Sequential mutations in a minibinder against a Mov34/MPN/PAD-1 family protein

The target is a Mov34/MPN/PAD-1 family protein from Gammaproteobacteria, possibly a single domain of it. Both the structures and the binding changes reported here are computed by a model; none has been measured.

The target sequence is: MFYQSSELQGLNITFSAAAVQIMGRYQQKPGMREAGGMLFGSFDGSNVIVRCASIPSPKDIRTRTQFKPNLKEANKTILKMHDLNLHYIGDWHTHSQRKPAPSMDDFQSIQRAFNQDVHNLHFIVLFILSNQDPKLSYCAVSDGKKEYRLDVN

The starting design is a 64-residue minibinder: MSRRERRRERLLREAREVQRELQAARRANGGGPFAETPEIRALRARFKELYRRAGKPPFTYDQD

Modelled complex:
């Protein structure tokens, strides 16, 4: 699955079939809780490759409208993936919508993550999985000031 | 806490200070996510070196 930005020339994000299949297990059907995790892979200049995704931890907070990762467990996962040369790229979660849109809380969370979490990244990815078709999902990057929407090709 | 653990913690604290300088430099520059200046490039490289020495991934959620 391939996303690119019209605003940021050269920014491309490729989602591997494995990453899409992992997230797809948690597609949010009616009545289900939100699920989420982190995106892992590599950067090649402005080309981002998402190779896998983490799954919800039992310690995460999950409701029909909220996903909050347990940060201690999330940091352990990031360290394990780093030892495998899989780098943190961003966050994913589900919405019960065919064409999901980020909530105000989603926007605030990604801006907070970029500005307050410890990193040297140029941007952090937000991916919100469609409840029907991964190609209808929301994909954007944030540099802590602005969100730049990407479109599937 | 071991001597190695204390050194690692000092490296991580220094890296967070470098990140604050990096974020300030990005705000002053006004560019998008790909914008770089010699200062930004140097700060990113210093952060990477400090994290490499600490044996830590280049991203950590702030738990505070």

In the predicted complex, the starting design lays two helices and a C-terminal loop on the target. On helix 1, Gln19, Gln23 and Arg26 reach target backbone between Phe114 and Leu121. Pro33 and Phe34, in the loop between the helices, pack near the target's Leu8, Leu11 and Phe123. On helix 2, Arg44 and Phe47 meet Asn120 and its neighbors. The C-terminal loop places Phe59 and Tyr61 against a surface that includes the target's Ile78, Tyr88 and Asp117.

The first mutant carries Phe47Pro and Pro58Asn. Phe47, on helix 2, packs on the target's Val118, His119 and Asn120; Pro58, in the C-terminal loop, packs on His82. As a result of Phe47Pro and Pro58Asn, predicted affinity toward the target is lost, and the starting design remains the best design so far. Neither new residue has a reliably modelled position. Proline tends to disrupt helices, which may contribute, but the two mutations are not separated.

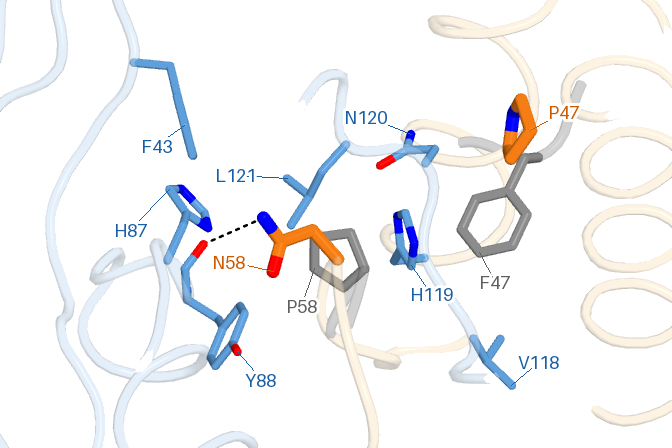
Close-up of Phe47Pro and Pro58Asn, with the old side chains in gray, the new ones in orange and target residues including Val118, His119 and Asn120 in blue. Each close-up shows one of several predicted models, with close polar atoms joined by dashes; a bond that most other predictions lack is treated as absent in the text.

The next mutant carries Arg27Leu. Arg27, on helix 1, makes only marginal contact with the target's Lys145. Following Arg27Leu, the modelled complex shows impaired binding, and the mutation is not kept. The position of Leu27 is uncertain, and the contacts do not explain the loss: Arg27 and Lys145 are both positively charged, so no favorable charge pair is removed.

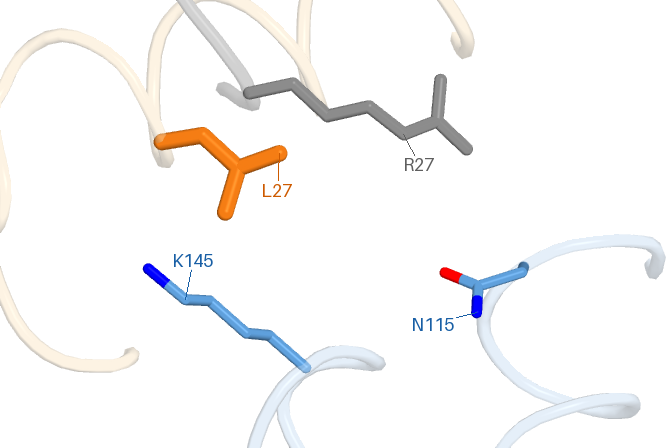
Close-up of Arg27Leu near the target's Asn115 and Lys145.

Glu36Phe replaces a loop residue whose side chain hydrogen-bonds to the target's His122 and packs on it. Per the model, Glu36Phe probably lowers affinity for the target, so Glu36 stays. Phe36 has no dependable modelled placement. A likely reason is that phenylalanine cannot replace the hydrogen bond to His122.

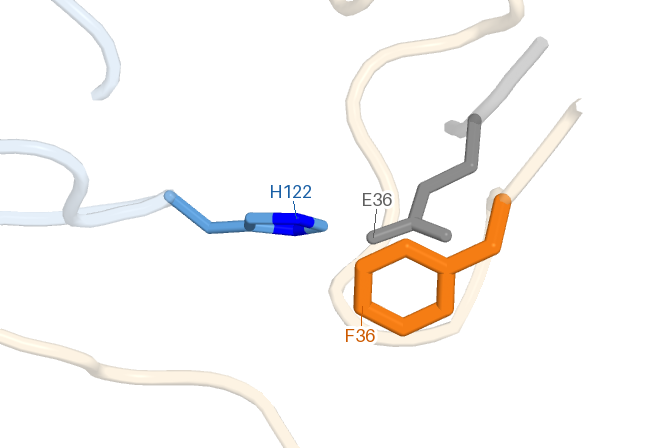
Close-up of Glu36Phe beside the target's His122.

Pro33Met changes a loop residue that packs on the target's Leu8, Phe123 and Tyr148, while its backbone hydrogen-bonds to His122. If Pro33Met were made, binding of this binder to the target would probably be about the same, and the mutation is not carried forward. Met33 keeps all these contacts and adds Val141 and Asp143, but Arg44 loses its hydrogen bonds to Asn120 and His122. The gains and losses may roughly cancel.

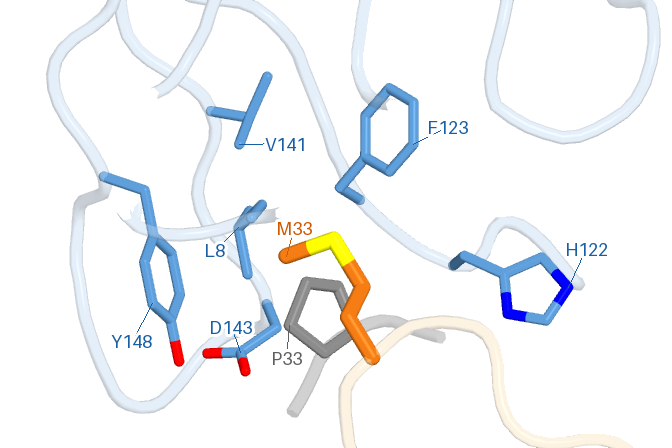
Close-up of Pro33Met with the target's Leu8, His122, Phe123, Val141, Asp143 and Tyr148.

Pro58Gln returns to the C-terminal loop, where Pro58 packs on the target's His82. The predicted grip of the Pro58Gln variant on the target tightens, and this mutant becomes the best design so far. Gln58 itself has only weak contacts, with Val118 through Leu121. Neighboring Phe59 gains packing on Leu121, while Tyr61 loses packing on Tyr88. These changes do not clearly account for the gain.

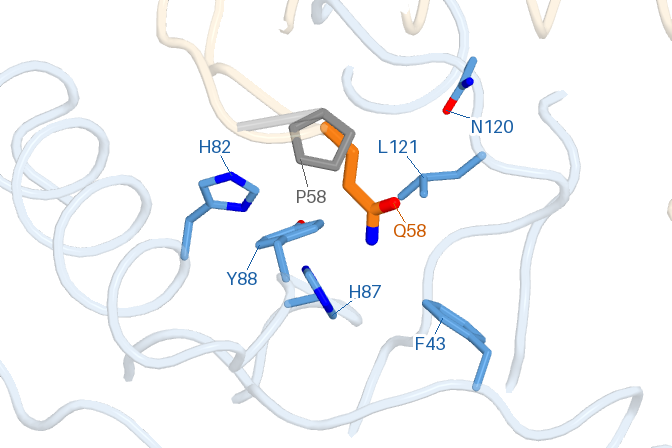
Close-up of Pro58Gln with target residues including His82, His87, Asn120 and Leu121.

Phe59Tyr acts on the adjacent residue, which packs on the target's Ile78, Tyr88, Asp117, His119, Leu121 and Ile124. Entry for Phe59Tyr: relative to the best design so far, predicted binding improves greatly, and the mutation is carried forward. Tyr59 gives up Ile78 and Ile124 but keeps the other contacts and hydrogen-bonds to Asp117. The added hydroxyl, which lets an aromatic side chain also satisfy a polar neighbor, is the probable reason.

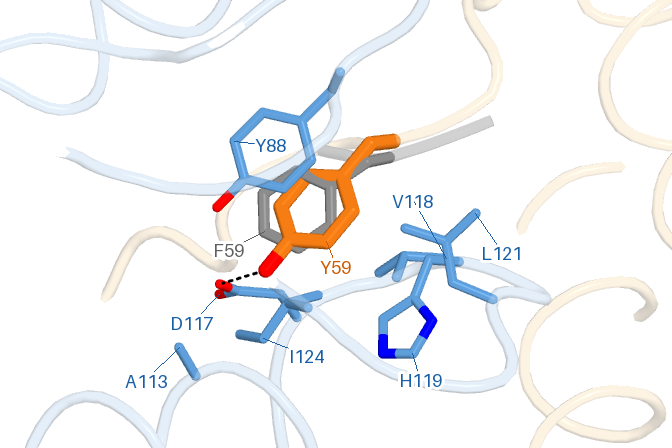
Close-up of Phe59Tyr with target residues including Tyr88, Asp117, His119 and Leu121.

The next mutant combines Tyr51Phe and Tyr59Phe. Tyr51, on helix 2, packs on the target's Val118; Tyr59 packs on Tyr88, Asp117, His119 and Leu121 and hydrogen-bonds to Asp117. As a result of Tyr51Phe and Tyr59Phe, predicted affinity toward the target is lost to a large degree, and the pair is dropped. Phe51 still packs on Val118. Phe59 regains Ile78 and Ile124 but loses the hydrogen bond to Asp117, which probably matters, though the pair leaves each share unresolved.

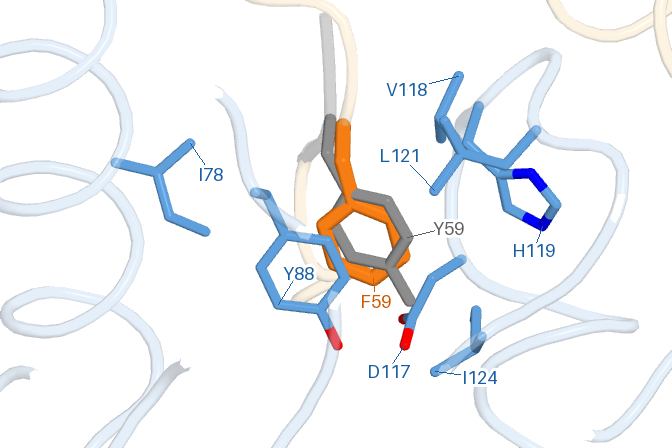
Close-up of Tyr59Phe with target residues including Ile78, Tyr88, Asp117, His119 and Ile124.

Pro33Met and Phe47His are made together. Pro33 packs on the target's Leu8, Phe123 and Tyr148 and makes its backbone bond to His122; Phe47 packs on Val118, His119 and Asn120. Following Pro33Met and Phe47His, the modelled complex shows severely impaired binding, and neither mutation is kept. Met33 loses Tyr148. His47 hydrogen-bonds to the backbone of His119 but no longer packs on Val118, and Arg44 loses its bonds to Asn120. Since Pro33Met alone is nearly neutral, the more polar His47 is a plausible cause, although the two may also interact.

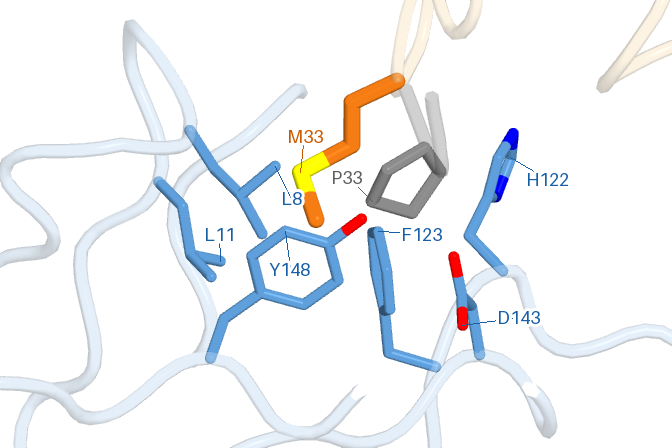
Close-up of Pro33Met with target residues including Leu8, His122, Phe123 and Tyr148.

Asp62Gly alters a C-terminal loop residue that meets the target through a backbone hydrogen bond to Asp117. Per the model, Asp62Gly probably lowers affinity for the target by a wide margin, so Asp62 stays. Gly62 keeps that bond, but Tyr61 loses packing on Asn75 and Asp117. Glycine's extra flexibility may loosen the loop.

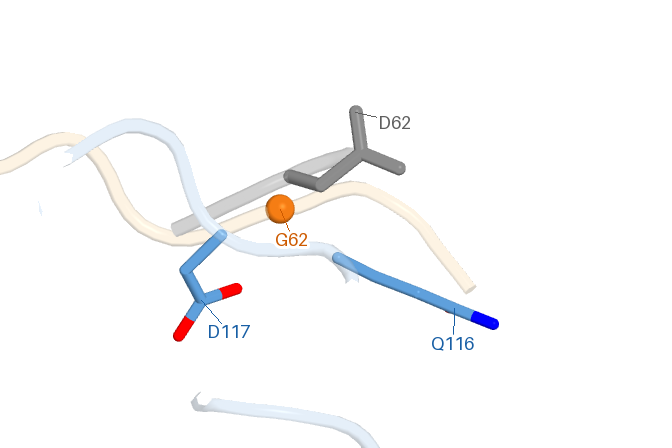
Close-up of Asp62Gly beside the target's Gln116 and Asp117.

Pro33Phe and Ile40Met form the next mutant. Pro33 has the contacts already described, and Ile40, on helix 2, has no steady contact with the target. If Pro33Phe and Ile40Met were made, binding of this binder to the target would probably be badly compromised, and the best design so far is unchanged. Phe33 packs more widely, reaching Leu11, Val141 and Asp143, but its backbone bond to His122 disappears, as do Arg26's bonds to the backbone of Asn120 and Leu121. The bulk of Phe33 may disturb the surrounding contacts, though Ile40Met cannot be excluded.

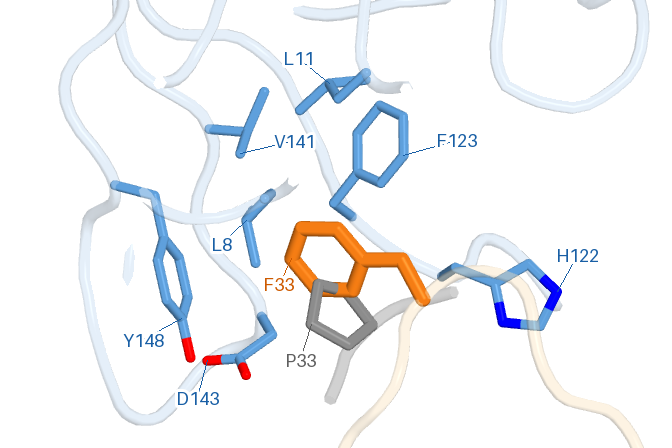
Close-up of Pro33Phe with target residues including Leu8, Leu11, His122, Phe123 and Val141.

Gln58Pro and Tyr59Pro alter two neighbors. Gln58 only lightly touches the target, around His82, His87 and Val118 to Asn120, whereas Tyr59 packs on Tyr88, Asp117, His119 and Leu121 and hydrogen-bonds to Asp117. The predicted grip of the Gln58Pro and Tyr59Pro variant on the target loosens greatly, and both are rejected. Neither proline has a trustworthy modelled position. Proline has neither the aromatic ring nor the hydroxyl of Tyr59, a likely part of the loss.

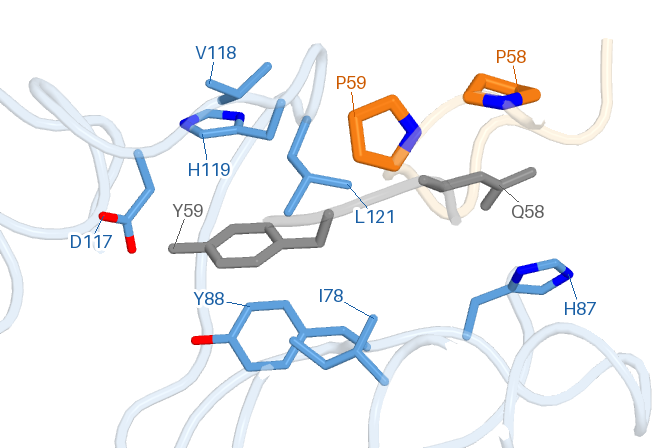
Close-up of Gln58Pro and Tyr59Pro with target residues including His87, Tyr88, Asp117 and His119.

Arg44Lys is paired with Tyr61Phe. Arg44, on helix 2, hydrogen-bonds to the target's Asn120 and His122. Tyr61 packs on Met38, Leu71, Ala74, Asn75, Ile78, Tyr88 and Asp117, and its side chain hydrogen-bonds to Asp91. Entry for Arg44Lys and Tyr61Phe: relative to the best design so far, predicted binding deteriorates, and the pair is not adopted. Lys44 only grazes Asn120. Phe61 keeps the packing but not the bond to Asp91. Lost polar contacts at both positions may contribute.

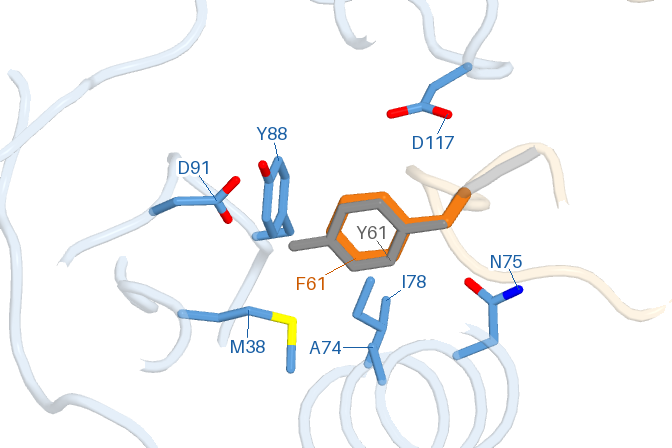
Close-up of Tyr61Phe with target residues including Met38, Ala74, Ile78, Tyr88 and Asp91.

Tyr51Met and Asp64Arg come next. Tyr51 packs on the target's Val118; Asp64, at the C-terminus, has no steady contact. As a result of Tyr51Met and Asp64Arg, predicted affinity toward the target is gained, and the mutant becomes the best design so far. Met51 keeps Val118. Arg64 packs on Leu71, Ala113 and Asp117, hydrogen-bonds to Tyr88 and forms salt bridges with Asp91 and Asp117. Its positive charge suits these acidic residues, a probable but not isolated reason.

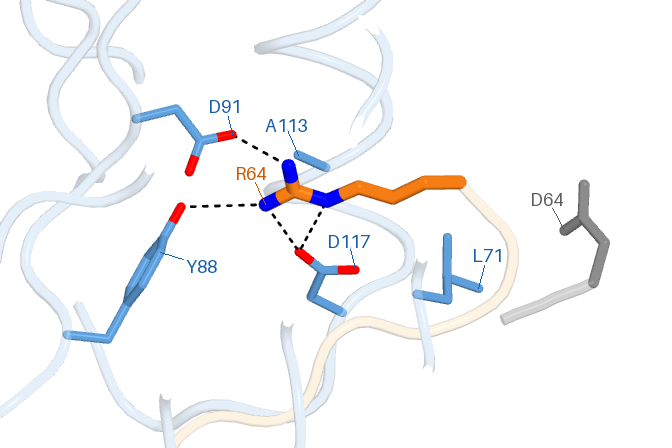
Close-up of Asp64Arg, the old binder laid onto the new pose, with the target's Leu71, Tyr88, Asp91, Ala113 and Asp117.

Gln19His and Phe34Trp are tested together. Gln19, on helix 1, hydrogen-bonds to the backbone of the target's Asp117 and His119 and packs on Val118 and His119; Phe34 packs on Leu11, Ser46 and Phe123. Following Gln19His and Phe34Trp, the modelled complex shows impaired binding, and both are left out. His19 keeps its hydrogen bonds but not its packing on His119, and Trp34 adds His122. Nearby, Arg16 loses its contacts with Gln116 and Val118. The larger Trp34 may fit less well, but the cause is unresolved.

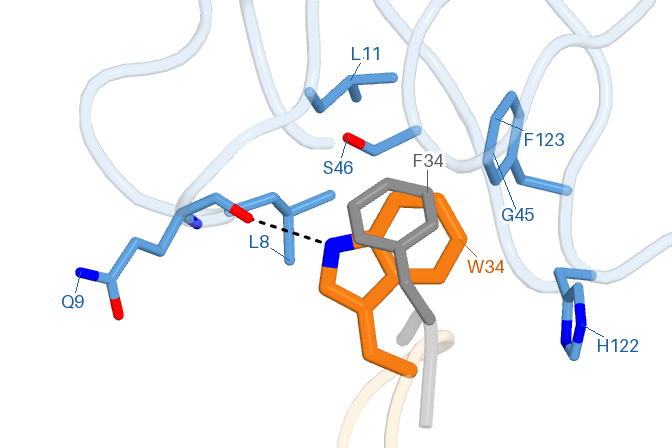
Close-up of Phe34Trp with target residues including Leu11, Ser46, His122 and Phe123.

Thr60Tyr enlarges a C-terminal loop residue that packs on the target's Val118 and shares a backbone hydrogen bond with it. Per the model, Thr60Tyr probably lowers affinity for the target, so Thr60 stays. Tyr60 keeps the backbone bond but packs on Asn75 instead of Val118. The larger side chain is probably less suited to this site.

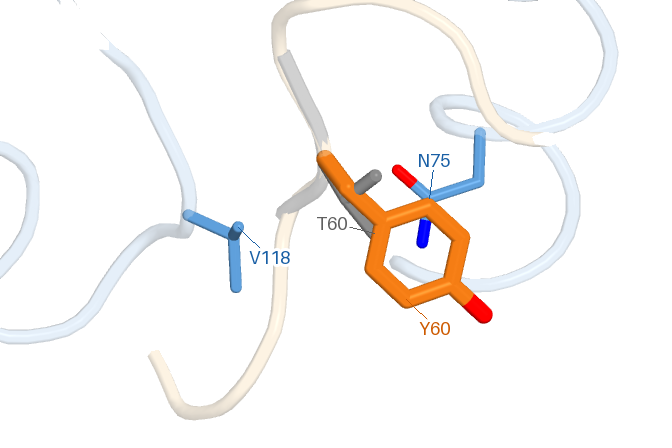
Close-up of Thr60Tyr with the target's Asn75 and Val118.

Glu49Arg and Tyr59Pro are combined. Glu49, on helix 2, has no steady contact; Tyr59 now packs on the target's Ile78, Tyr88, Asp117, His119, Leu121 and Ile124 and hydrogen-bonds to Asp117. If Glu49Arg and Tyr59Pro were made, binding of this binder to the target would probably be heavily compromised, and neither is kept. Pro59 retains only Tyr88 and His119, while Arg49 still touches nothing steadily. The lost aromatic and polar contacts of Tyr59 are the likelier cause.

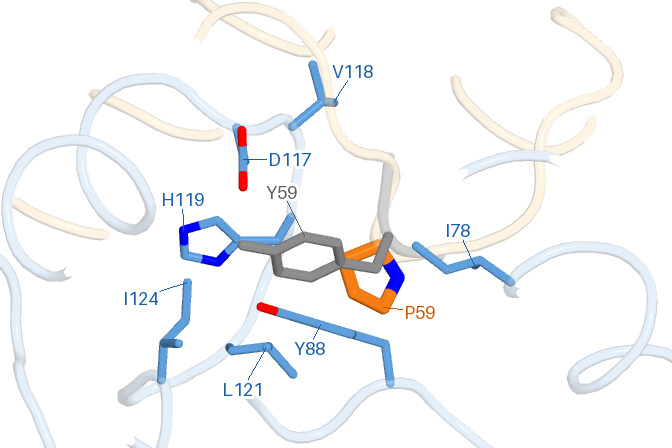
Close-up of Tyr59Pro with target residues including Ile78, Tyr88, Asp117, Leu121 and Ile124.

Asp62Leu revisits the residue whose backbone hydrogen-bonds to the target's Asp117. The predicted grip of the Asp62Leu variant on the target neither tightens nor loosens appreciably, and Asp62 is retained. Leu62 keeps the backbone bond and packs on Asp117 and Val118, but Arg64 loses packing on Asp117. The near balance suggests that an acidic side chain is not essential here.

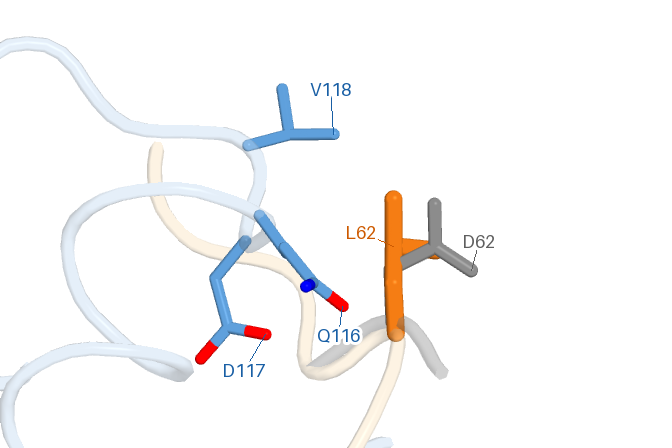
Close-up of Asp62Leu with the target's Gln116, Asp117 and Val118.

Arg27Trp and Gln63Leu are introduced together. Arg27 packs on the target's Lys145 despite their like charges, and Gln63, in the C-terminal loop, lightly touches Leu71 and Gln116. Entry for Arg27Trp and Gln63Leu: relative to the best design so far, predicted binding deteriorates sharply, and both are discarded. Trp27 still packs on Lys145 and Leu63 packs on Leu71, yet Tyr59 loses Ile124 and Thr60 loses Val118. These modest shifts do not explain so large a loss.

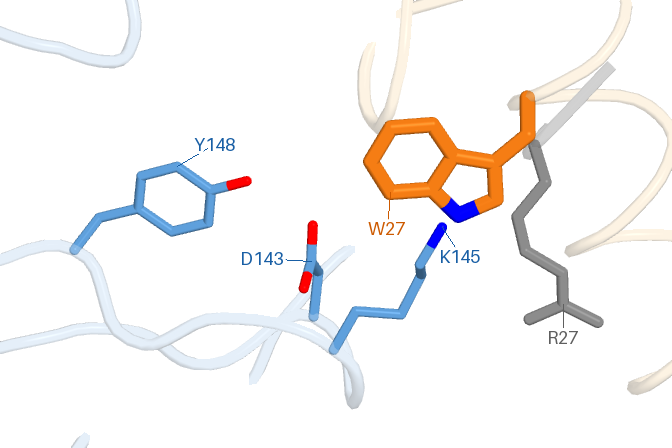
Close-up of Arg27Trp with the target's Asp143, Lys145 and Tyr148.

Lys48Asp is paired with Tyr61Lys. Lys48, on helix 2, barely reaches the target's Asn120; Tyr61 packs on Met38, Pro69, Leu71, Ala74, Ile78 and Tyr88, with a backbone hydrogen bond to Asn75 and a side-chain one to Asp91. As a result of Lys48Asp and Tyr61Lys, predicted affinity toward the target is gained, and the mutant becomes the best design so far. Asp48 hydrogen-bonds to Asn120. Lys61 keeps most of the packing, hydrogen-bonds to Tyr88 and forms a salt bridge with Asp91, while Arg64 gives up its own bonds to those two residues. Opposite charges at Lys61 and Asp91 probably help, but the pair is not separated.

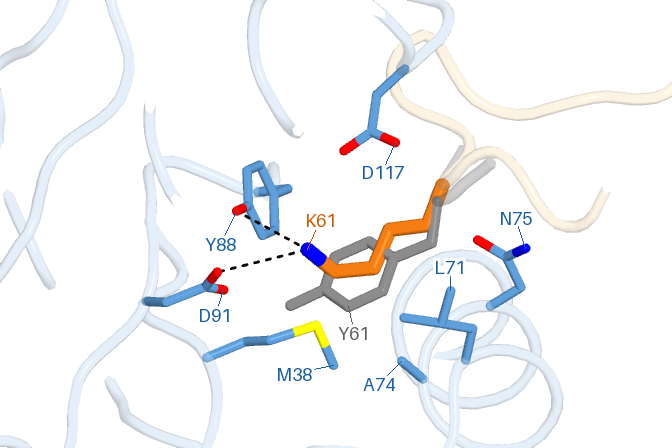
Close-up of Tyr61Lys with target residues including Met38, Leu71, Ala74, Tyr88 and Asp91.

This last mutant is the best design overall, with a large predicted improvement over the start. It carries Lys48Asp, Tyr51Met, Pro58Gln, Phe59Tyr, Tyr61Lys and Asp64Arg: MSRRERRRERLLREAREVQRELQAARRANGGGPFAETPEIRALRARFDELMRRAGKPQYTKDQR

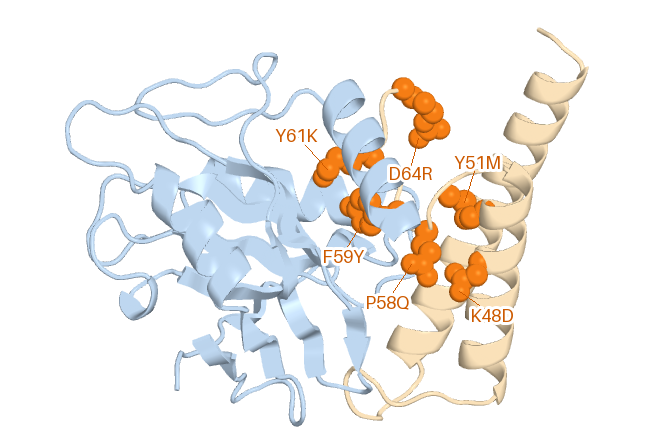
The whole final complex, with the target in pale blue, the binder in pale orange and the side chains that differ from the start as orange spheres.

The predictions favor a binder whose C-terminal loop pairs broad packing with well-placed polar groups. Position 59 gives the clearest lesson: tyrosine packs around the target's Tyr88, His119 and Leu121 and hydrogen-bonds to Asp117. Phenylalanine lacks that bond, and proline does poorly in both mutants that contain it, though each has a second mutation. Position 61 appears to need a long side chain that packs along Leu71, Ala74 and Ile78 and ends in a group able to engage Asp91. Lysine does both, but its gain is shared with Lys48Asp. Arginine at 64 also suits this acidic area, although it has no steady contact in the final model.

Around these residues, the predictions favor glutamine over proline at 58, a compact threonine at 60, and aspartate or leucine rather than glycine at 62. On helix 2, phenylalanine at 47 covers Val118, His119 and Asn120; proline and histidine there both accompany losses, though never alone. In the loop between the helices, position 33 accepts proline or methionine, while phenylalanine looks risky, and replacing Glu36 with phenylalanine is unfavorable. On helix 1, arginine at 27 is best left in place, even though its contacts do not show why. What to avoid, then, is trading away polar partners of Asp117 and Asp91, adding bulk at 60, or assuming that more packing alone means stronger predicted binding.